The binder, a nanobody, covers a surface of a Microbacteriaceae nucleotidyltransferase made of short strands and neighbouring loops. Exposed backbone lies there among hydrophobic and charged side chains.

Target sequence: MMLHDRVAVWLDERGVPRRLVYAGERYRVSDAPTVLPATPINEWTMHPTAGLGGGWRFQATTITGDCRVFDVRLDSARNEWVLVGTYE

Starting nanobody: QVQLQESGGGLVQAGGSLRLSCAASGTIFGIYWMGWYRQAPGKERELVAGIYSDGTPHYADSVKSRFTISRDNAKNTVYLQMNSLKPEDTAVYYCAAISSGADAEEYWGQGTQVTVSS

The two are predicted to dock like this:
């Protein structure tokens, strides 16, 4: 897993994402995050998403108004968040 | 737990160069990104450039061909070489470090002034 696929995620007191940094850009969550379904197993790997655990989908927006959807999952082996998808 | 000290700012003529330094100390394991951000009067703080812990750099489009970021792992110091400076590069430049983890941490330096005269 390449390091620039890592994202920094800040959680609130209930463990829900509220902030994200992706490629140095600072985003604030701007919707109600939803839990991602369990990772499917696929033919390219022997393991679903290289050992990634629980995940979230949320919309987040920079202070200049750039808005994106992020899918993130926790890499349980490294205790780090990984970007698994992003959409404008 | 992480302290960042910027240096290298100053006054420089348009077309000139400066090299900024950001030295990290304290509990520095787990830092995955160190970067430079700048804020001009009346504007929002914006990304300039950063470097991942594996040495991979990232640049804002406005500086991509003029600035170079590098890291000295032995000194835990990140450098921003700024060439071909323009008056619009005038700002306070801040170093930031971001730790990885299930709940991230963000650390900022105090900032160093860069002023580019025409």

Residues are numbered sequentially along each chain, without an antibody numbering scheme. All structures are computed, and every effect on binding is a prediction model's judgement of the interface rather than a measurement.

## Design 1: Y52I

In the binder's CDR2, Tyr52 rests against the target's Leu3 and His4. Can isoleucine do the same job?

Prediction: Y52I is far less likely to bind, by the model, and no reliable bound arrangement emerges. A shorter, branched side chain may be a poor substitute for the flat ring.

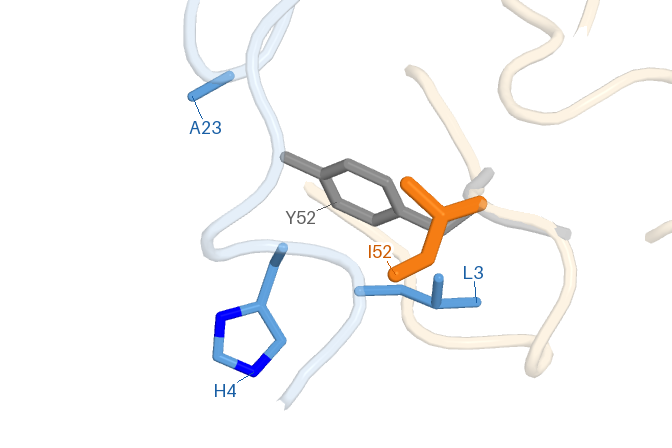
Y52I overlaid on the earlier pose near target Leu3, His4 and Ala23, with the old side chain gray, the new one orange and target residues blue. These views use one predicted model apiece and draw its polar contacts as dashes; a bond that most other predictions lack is treated as absent in the text.

## Design 2: A104R

Ala104, in the binder's CDR3, lies against target Ala8 and Trp10, and its backbone hydrogen-bonds to Val9 and Trp10. What happens with a long, charged arginine here?

Prediction: Binding becomes much less likely, and the model cannot place the nanobody with confidence. With the backbones so close, there is probably little room for arginine.

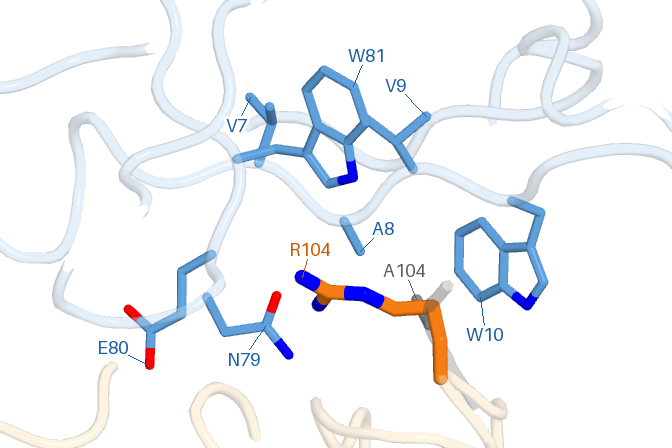
A104R overlaid on the earlier pose, with target Ala8, Val9 and Trp10.

## Design 3: D103Q

The side chain of the binder's Asp103 hydrogen-bonds to the backbone of target Leu11. How does the longer, neutral glutamine compare?

Prediction: The model finds D103Q more likely to bind, making it the best design so far. Gln103 keeps the bond and also lies against Trp10 and Leu11, while binder Tyr37 gains contact with target Arg26. An uncharged polar side chain with extra reach plausibly suits backbone flanked by hydrophobic residues.

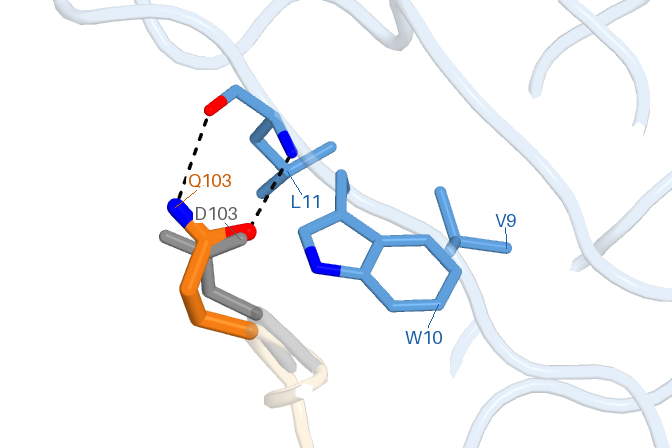
D103Q beside target Val9, Trp10 and Leu11.

## Design 4: A102V

With Gln103 in place, binder Ala102 touches target Leu74 and makes backbone hydrogen bonds to Asn79 and Trp81. What does the larger valine do?

Prediction: This design is more likely to bind, by the model. Val102 contacts both Leu74 and Asn79, pairs backbone to backbone with Asn79 and keeps the Trp81 bond. It may fill the space more snugly. The best design so far now carries D103Q and A102V.

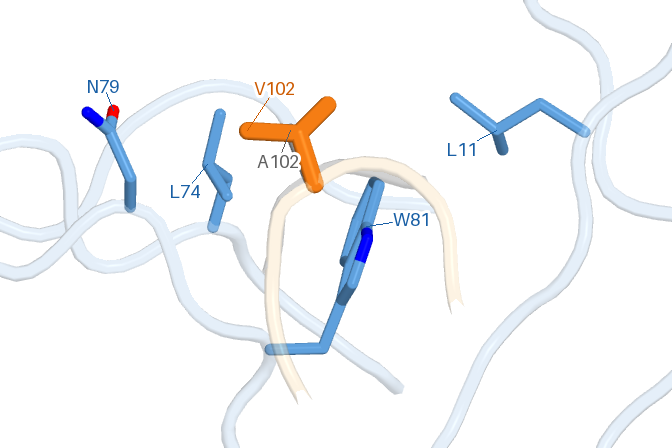
A102V among target Leu11, Leu74, Asn79 and Trp81.

## Design 5: Y32Q

In CDR1, binder Tyr32 leans on target Arg6 and Ala8 and hydrogen-bonds to the Ala8 backbone. What if glutamine replaces it?

Prediction: The modelled chance of binding hardly moves, and the change is not kept. Gln32 only grazes Arg6, and binder Val102 loses its hold on target Asn79. The bond to the target's Ala23 backbone passes from binder His58 to Tyr52. The tyrosine's contacts at position 32 appear dispensable.

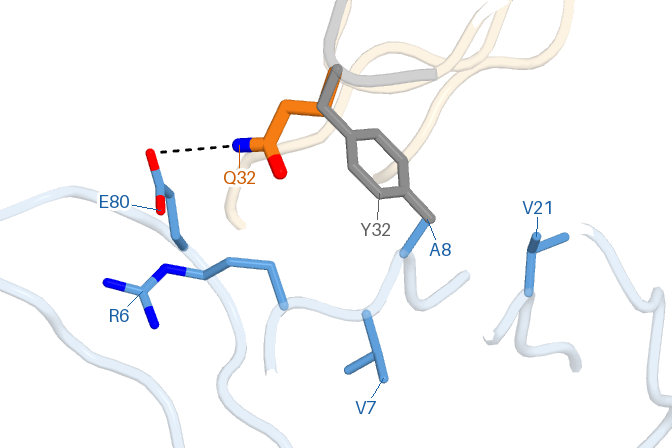
Y32Q near target Arg6, Val7 and Ala8.

## Design 6: E105S

The binder's Glu105, in CDR3, just brushes target Trp10. Does a small, neutral serine make a difference?

Prediction: E105S is about as likely to bind, by the model, so Glu105 stays. Serine is equally marginal against Trp10, which suggests that this side chain contributes little.

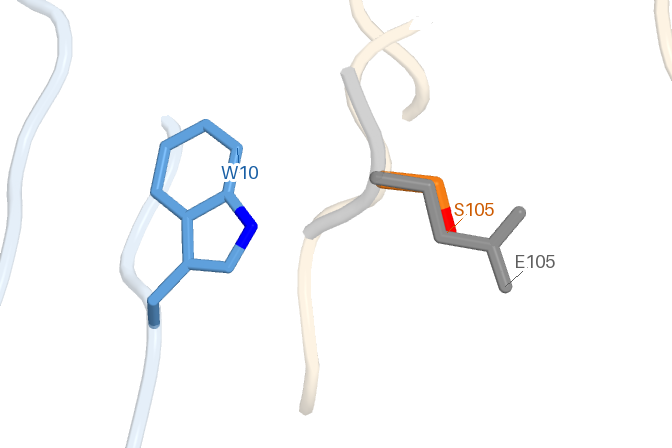
E105S beside target Trp10.

## Design 7: S100Y

In the best design so far, CDR3's Ser100 makes only glancing contact with target Arg6 and Glu80. What does a tyrosine ring do here?

Prediction: The model sees no real change in the likelihood of binding, and serine is retained. Tyr100 spreads over Arg6, Val7, Ala8 and Glu80, but binder Tyr32 no longer lies against Ala8. The two rings may be trading the same patch.

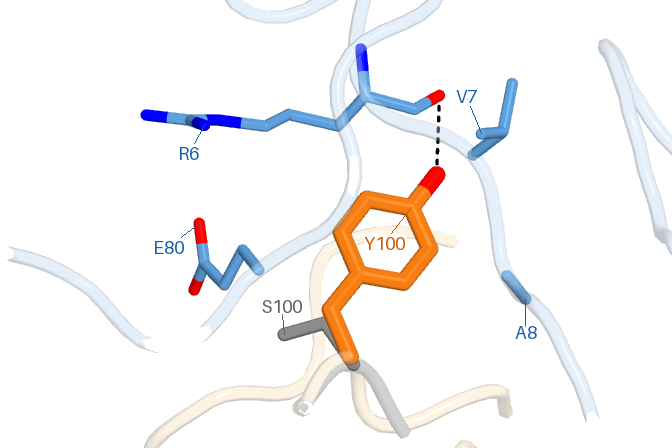
S100Y with target Arg6, Val7, Ala8 and Glu80.

## Design 8: Y52D

Binder Tyr52 now only skims target Ala23 and Gly24. How does a short, acidic aspartate fare in its place?

Prediction: Y52D is less likely to bind, by the model, and is dropped. Asp52 finds no lasting contact with the target. Binder His58 loses its bond to Ala23, and binder Val102 fits less closely against Asn79, so the tyrosine may help position other residues.

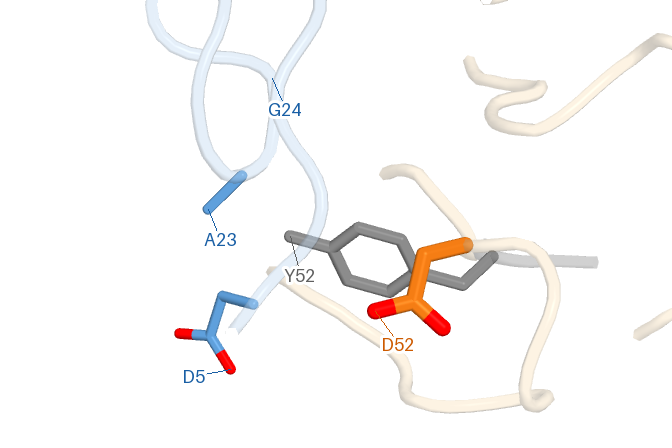
Y52D near target Asp5, Ala23 and Gly24.

## Design 9: Q103L

Binder Gln103 lies along target Trp10 and Leu11 and bonds to the Leu11 backbone. What follows if it becomes leucine?

Prediction: The chance of binding falls sharply in the model, which finds no dependable pose. Leucine's side chain cannot form the hydrogen bond that aspartate and glutamine both make, so that bond probably matters more than a greasy surface.

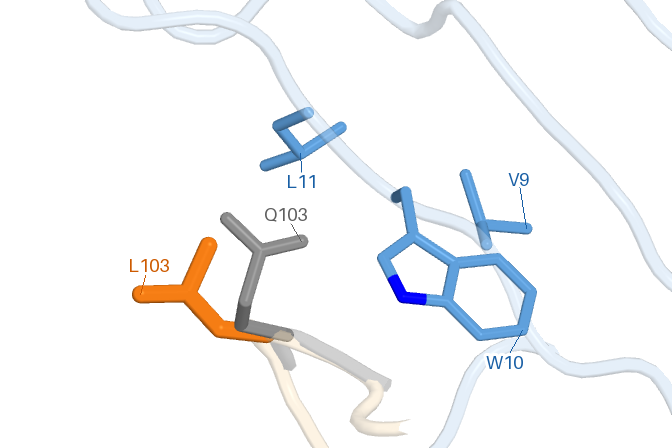
Q103L beside target Val9, Trp10 and Leu11.

## Design 10: Y52H

Histidine offers a smaller, more polar ring. Can it stand in for binder Tyr52, with its light touch on target Ala23 and Gly24?

Prediction: By the model, this design is less likely to bind. His52 has no consistent target contact, and the backbone bond between binder Val102 and target Asn79 disappears. Being aromatic is apparently not enough.

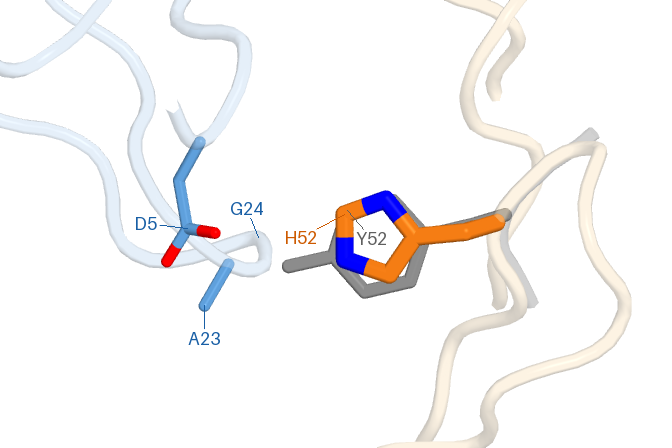
Y52H near target Asp5, Ala23 and Gly24.

## Design 11: A104I

Binder Ala104 now nestles against target Ala8, Val9 and Trp10, with its backbone bonds intact. How does hydrophobic isoleucine suit this spot?

Prediction: A104I is far less likely to bind, and the model settles on no convincing complex. Since an uncharged side chain fares as poorly as arginine, bulk is the likelier obstacle.

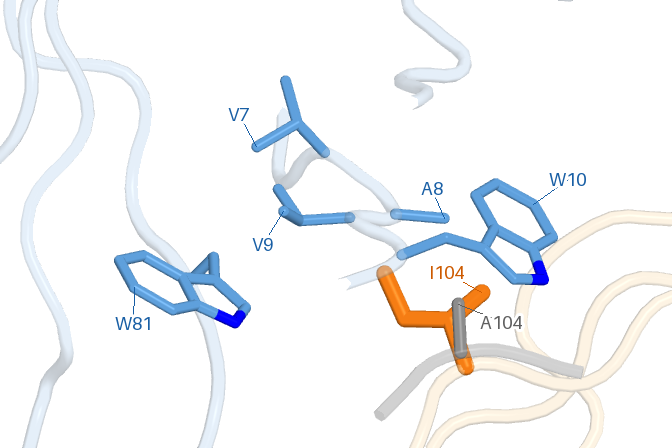
A104I overlaid on the earlier pose, with target Ala8, Val9 and Trp10.

## Design 12: Y52R

Arginine is long and positively charged. What does it do in place of binder Tyr52, at the fringe of target Ala23 and Gly24?

Prediction: The model rates binding much less likely and leaves the pose uncertain. Every replacement tried here does worse than tyrosine, which its slight contacts do not explain. It may support the binder's own shape.

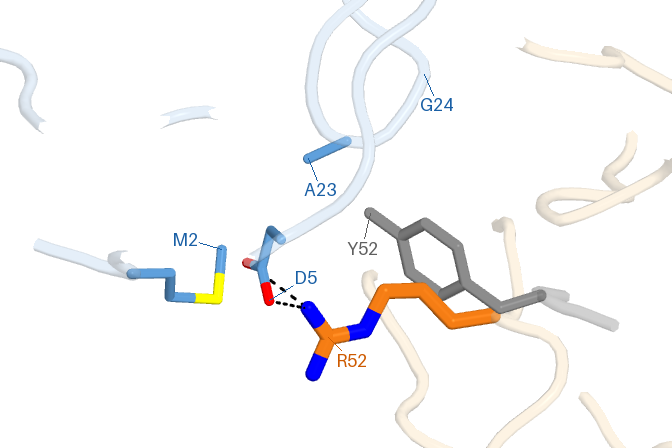
Y52R near target Met2, Asp5, Ala23 and Gly24.

## Design 13: W33R

The binder's Trp33, in CDR1, covers target Ala23 and Gly24. Can arginine, another large residue, take over?

Prediction: W33R is far less likely to bind, by the model, with no trustworthy placement. Alanine and glycine leave the target loop exposed, and it probably suits a broad, rigid ring better than a flexible, charged chain.

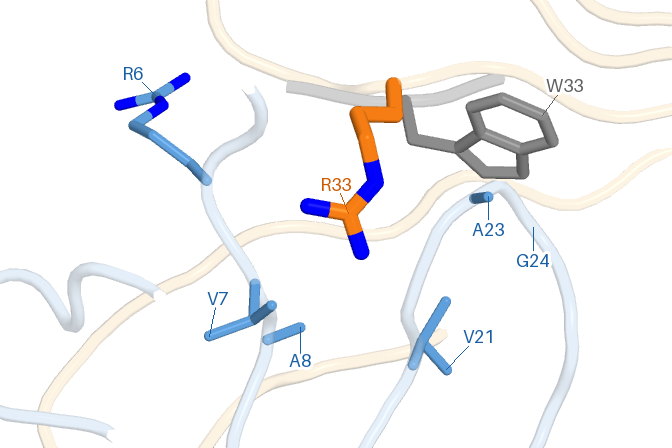
W33R overlaid on the earlier pose, with target Val21, Ala23 and Gly24.

## Design 14: W33T

And what if binder Trp33, lying over the same Ala23 and Gly24, becomes a small, neutral threonine?

Prediction: Here too the modelled likelihood of binding drops steeply, and no clear pose appears. Neither replacement supplies the tryptophan's flat face, which seems to be what this loop needs.

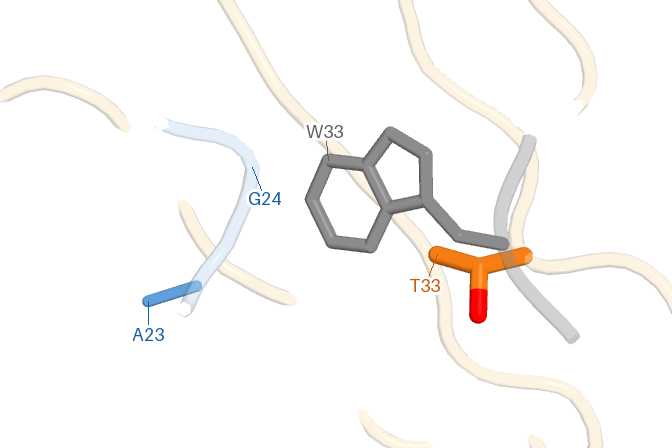
W33T overlaid on the earlier pose, with target Ala23 and Gly24.

## Design 15: Y32F

Binder Tyr32 contacts target Arg6 and Ala8 and bonds to the Ala8 backbone. What does removing its hydroxyl do?

Prediction: Y32F is neither more nor less likely to bind, by the model, and is not adopted. Phe32 rests on Arg6, Val7 and Ala8 without the bond, while contacts elsewhere reshuffle. As with glutamine, the position appears tolerant.

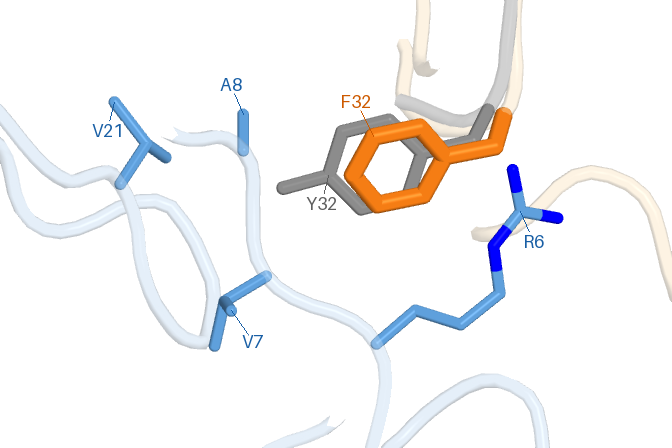
Y32F near target Arg6, Val7 and Ala8.

## Design 16: A104V

Valine adds two methyl groups to binder Ala104, which sits against target Ala8, Val9 and Trp10. What is the effect of this modest increase?

Prediction: The model makes this design much less likely to bind and cannot give it a firm pose. All the larger residues tried here fare badly, probably because they keep the two backbones from pairing.

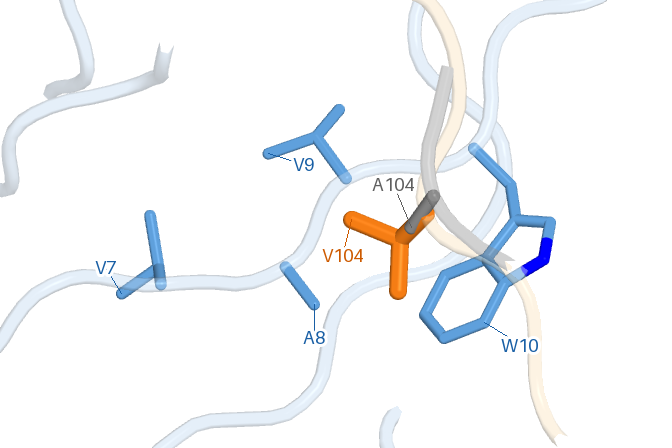
A104V overlaid on the earlier pose, with target Ala8, Val9 and Trp10.

## Design 17: V102Q

Binder Val102 contacts target Leu74 and Asn79, with backbone bonds to Asn79 and Trp81. How does polar glutamine compare?

Prediction: Binding is about equally likely in the model, and valine stays. Gln102 keeps the Leu74 contact and the Trp81 bond but lets go of Asn79. Having more bulk than alanine near Leu74 may therefore matter more than the Asn79 contacts.

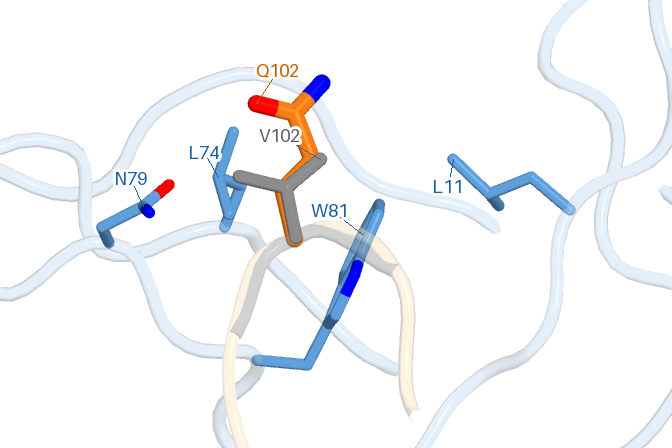
V102Q among target Leu11, Leu74, Asn79 and Trp81.

## Design 18: G101A

In CDR3, binder Gly101 passes lightly by target Asn79, Glu80 and Trp81. What does adding a methyl group do?

Prediction: G101A is far less likely to bind, by the model. Ala101 forms a backbone bond with target Val9 instead, and binder Asp54 gains a salt bridge to target Arg6. However, binder Val102 loses its backbone pairing with Asn79, Gln103 its contact with Trp10, and Ala104 its packing against Val9. Glycine probably permits a loop shape that alanine disturbs.

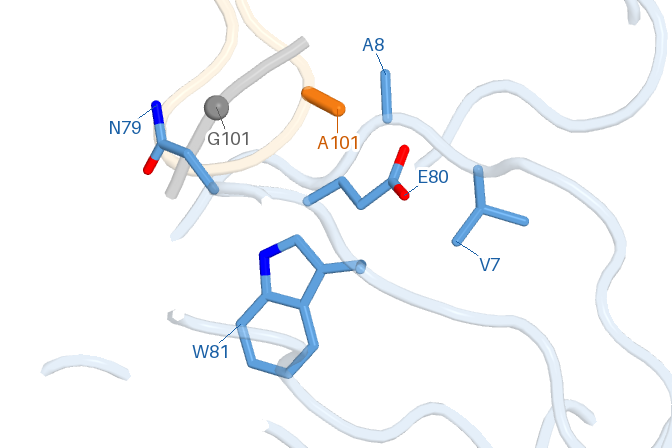
G101A with target Val7, Ala8, Asn79, Glu80 and Trp81.

## What this target wants

The best design overall carries D103Q and A102V. It is far more likely to bind than the starting nanobody, by the model, although confidence in its interface is only moderate.

Final nanobody: QVQLQESGGGLVQAGGSLRLSCAASGTIFGIYWMGWYRQAPGKERELVAGIYSDGTPHYADSVKSRFTISRDNAKNTVYLQMNSLKPEDTAVYYCAAISSGVQAEEYWGQGTQVTVSS

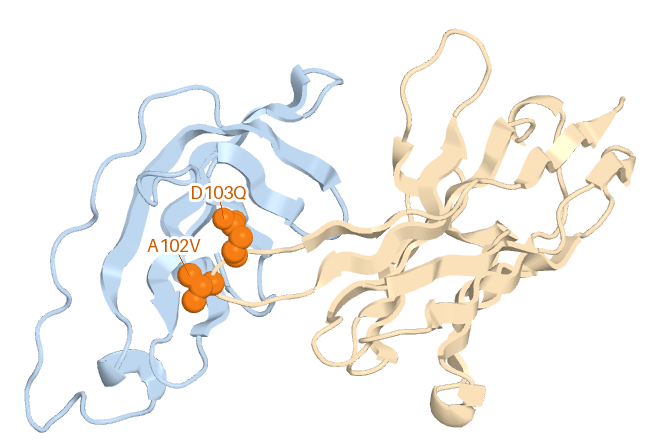
The final complex, with the target pale blue, the binder pale orange and the side chains that differ from the start as orange spheres.

The predictions favor a CDR3 that fits closely along the target strand from Ala8 to Leu11. That means glycine at binder position 101, valine or glutamine at 102 beside Leu74, and small alanine at 104. Position 103 needs a polar side chain that can bond to the Leu11 backbone, with glutamine the best of those tried. Outside CDR3, the model favors keeping Trp33 over the target's Ala23 and Gly24, and keeping Tyr52 despite its slight contact.

Other binder residues contribute modelled contacts but are untested. Glu106 forms salt bridges with target Arg19 and Arg26, Tyr37 and His58 bond to the backbone of Gly24 and Ala23, and Glu44, Leu47, Ile98 and Trp108 add packing.

Binder positions 32, 100 and 105 accept the changes tried without gaining from them. The predictions argue against enlarging 101 or 104, putting a purely hydrophobic side chain at 103, or replacing the large rings at 33 and 52.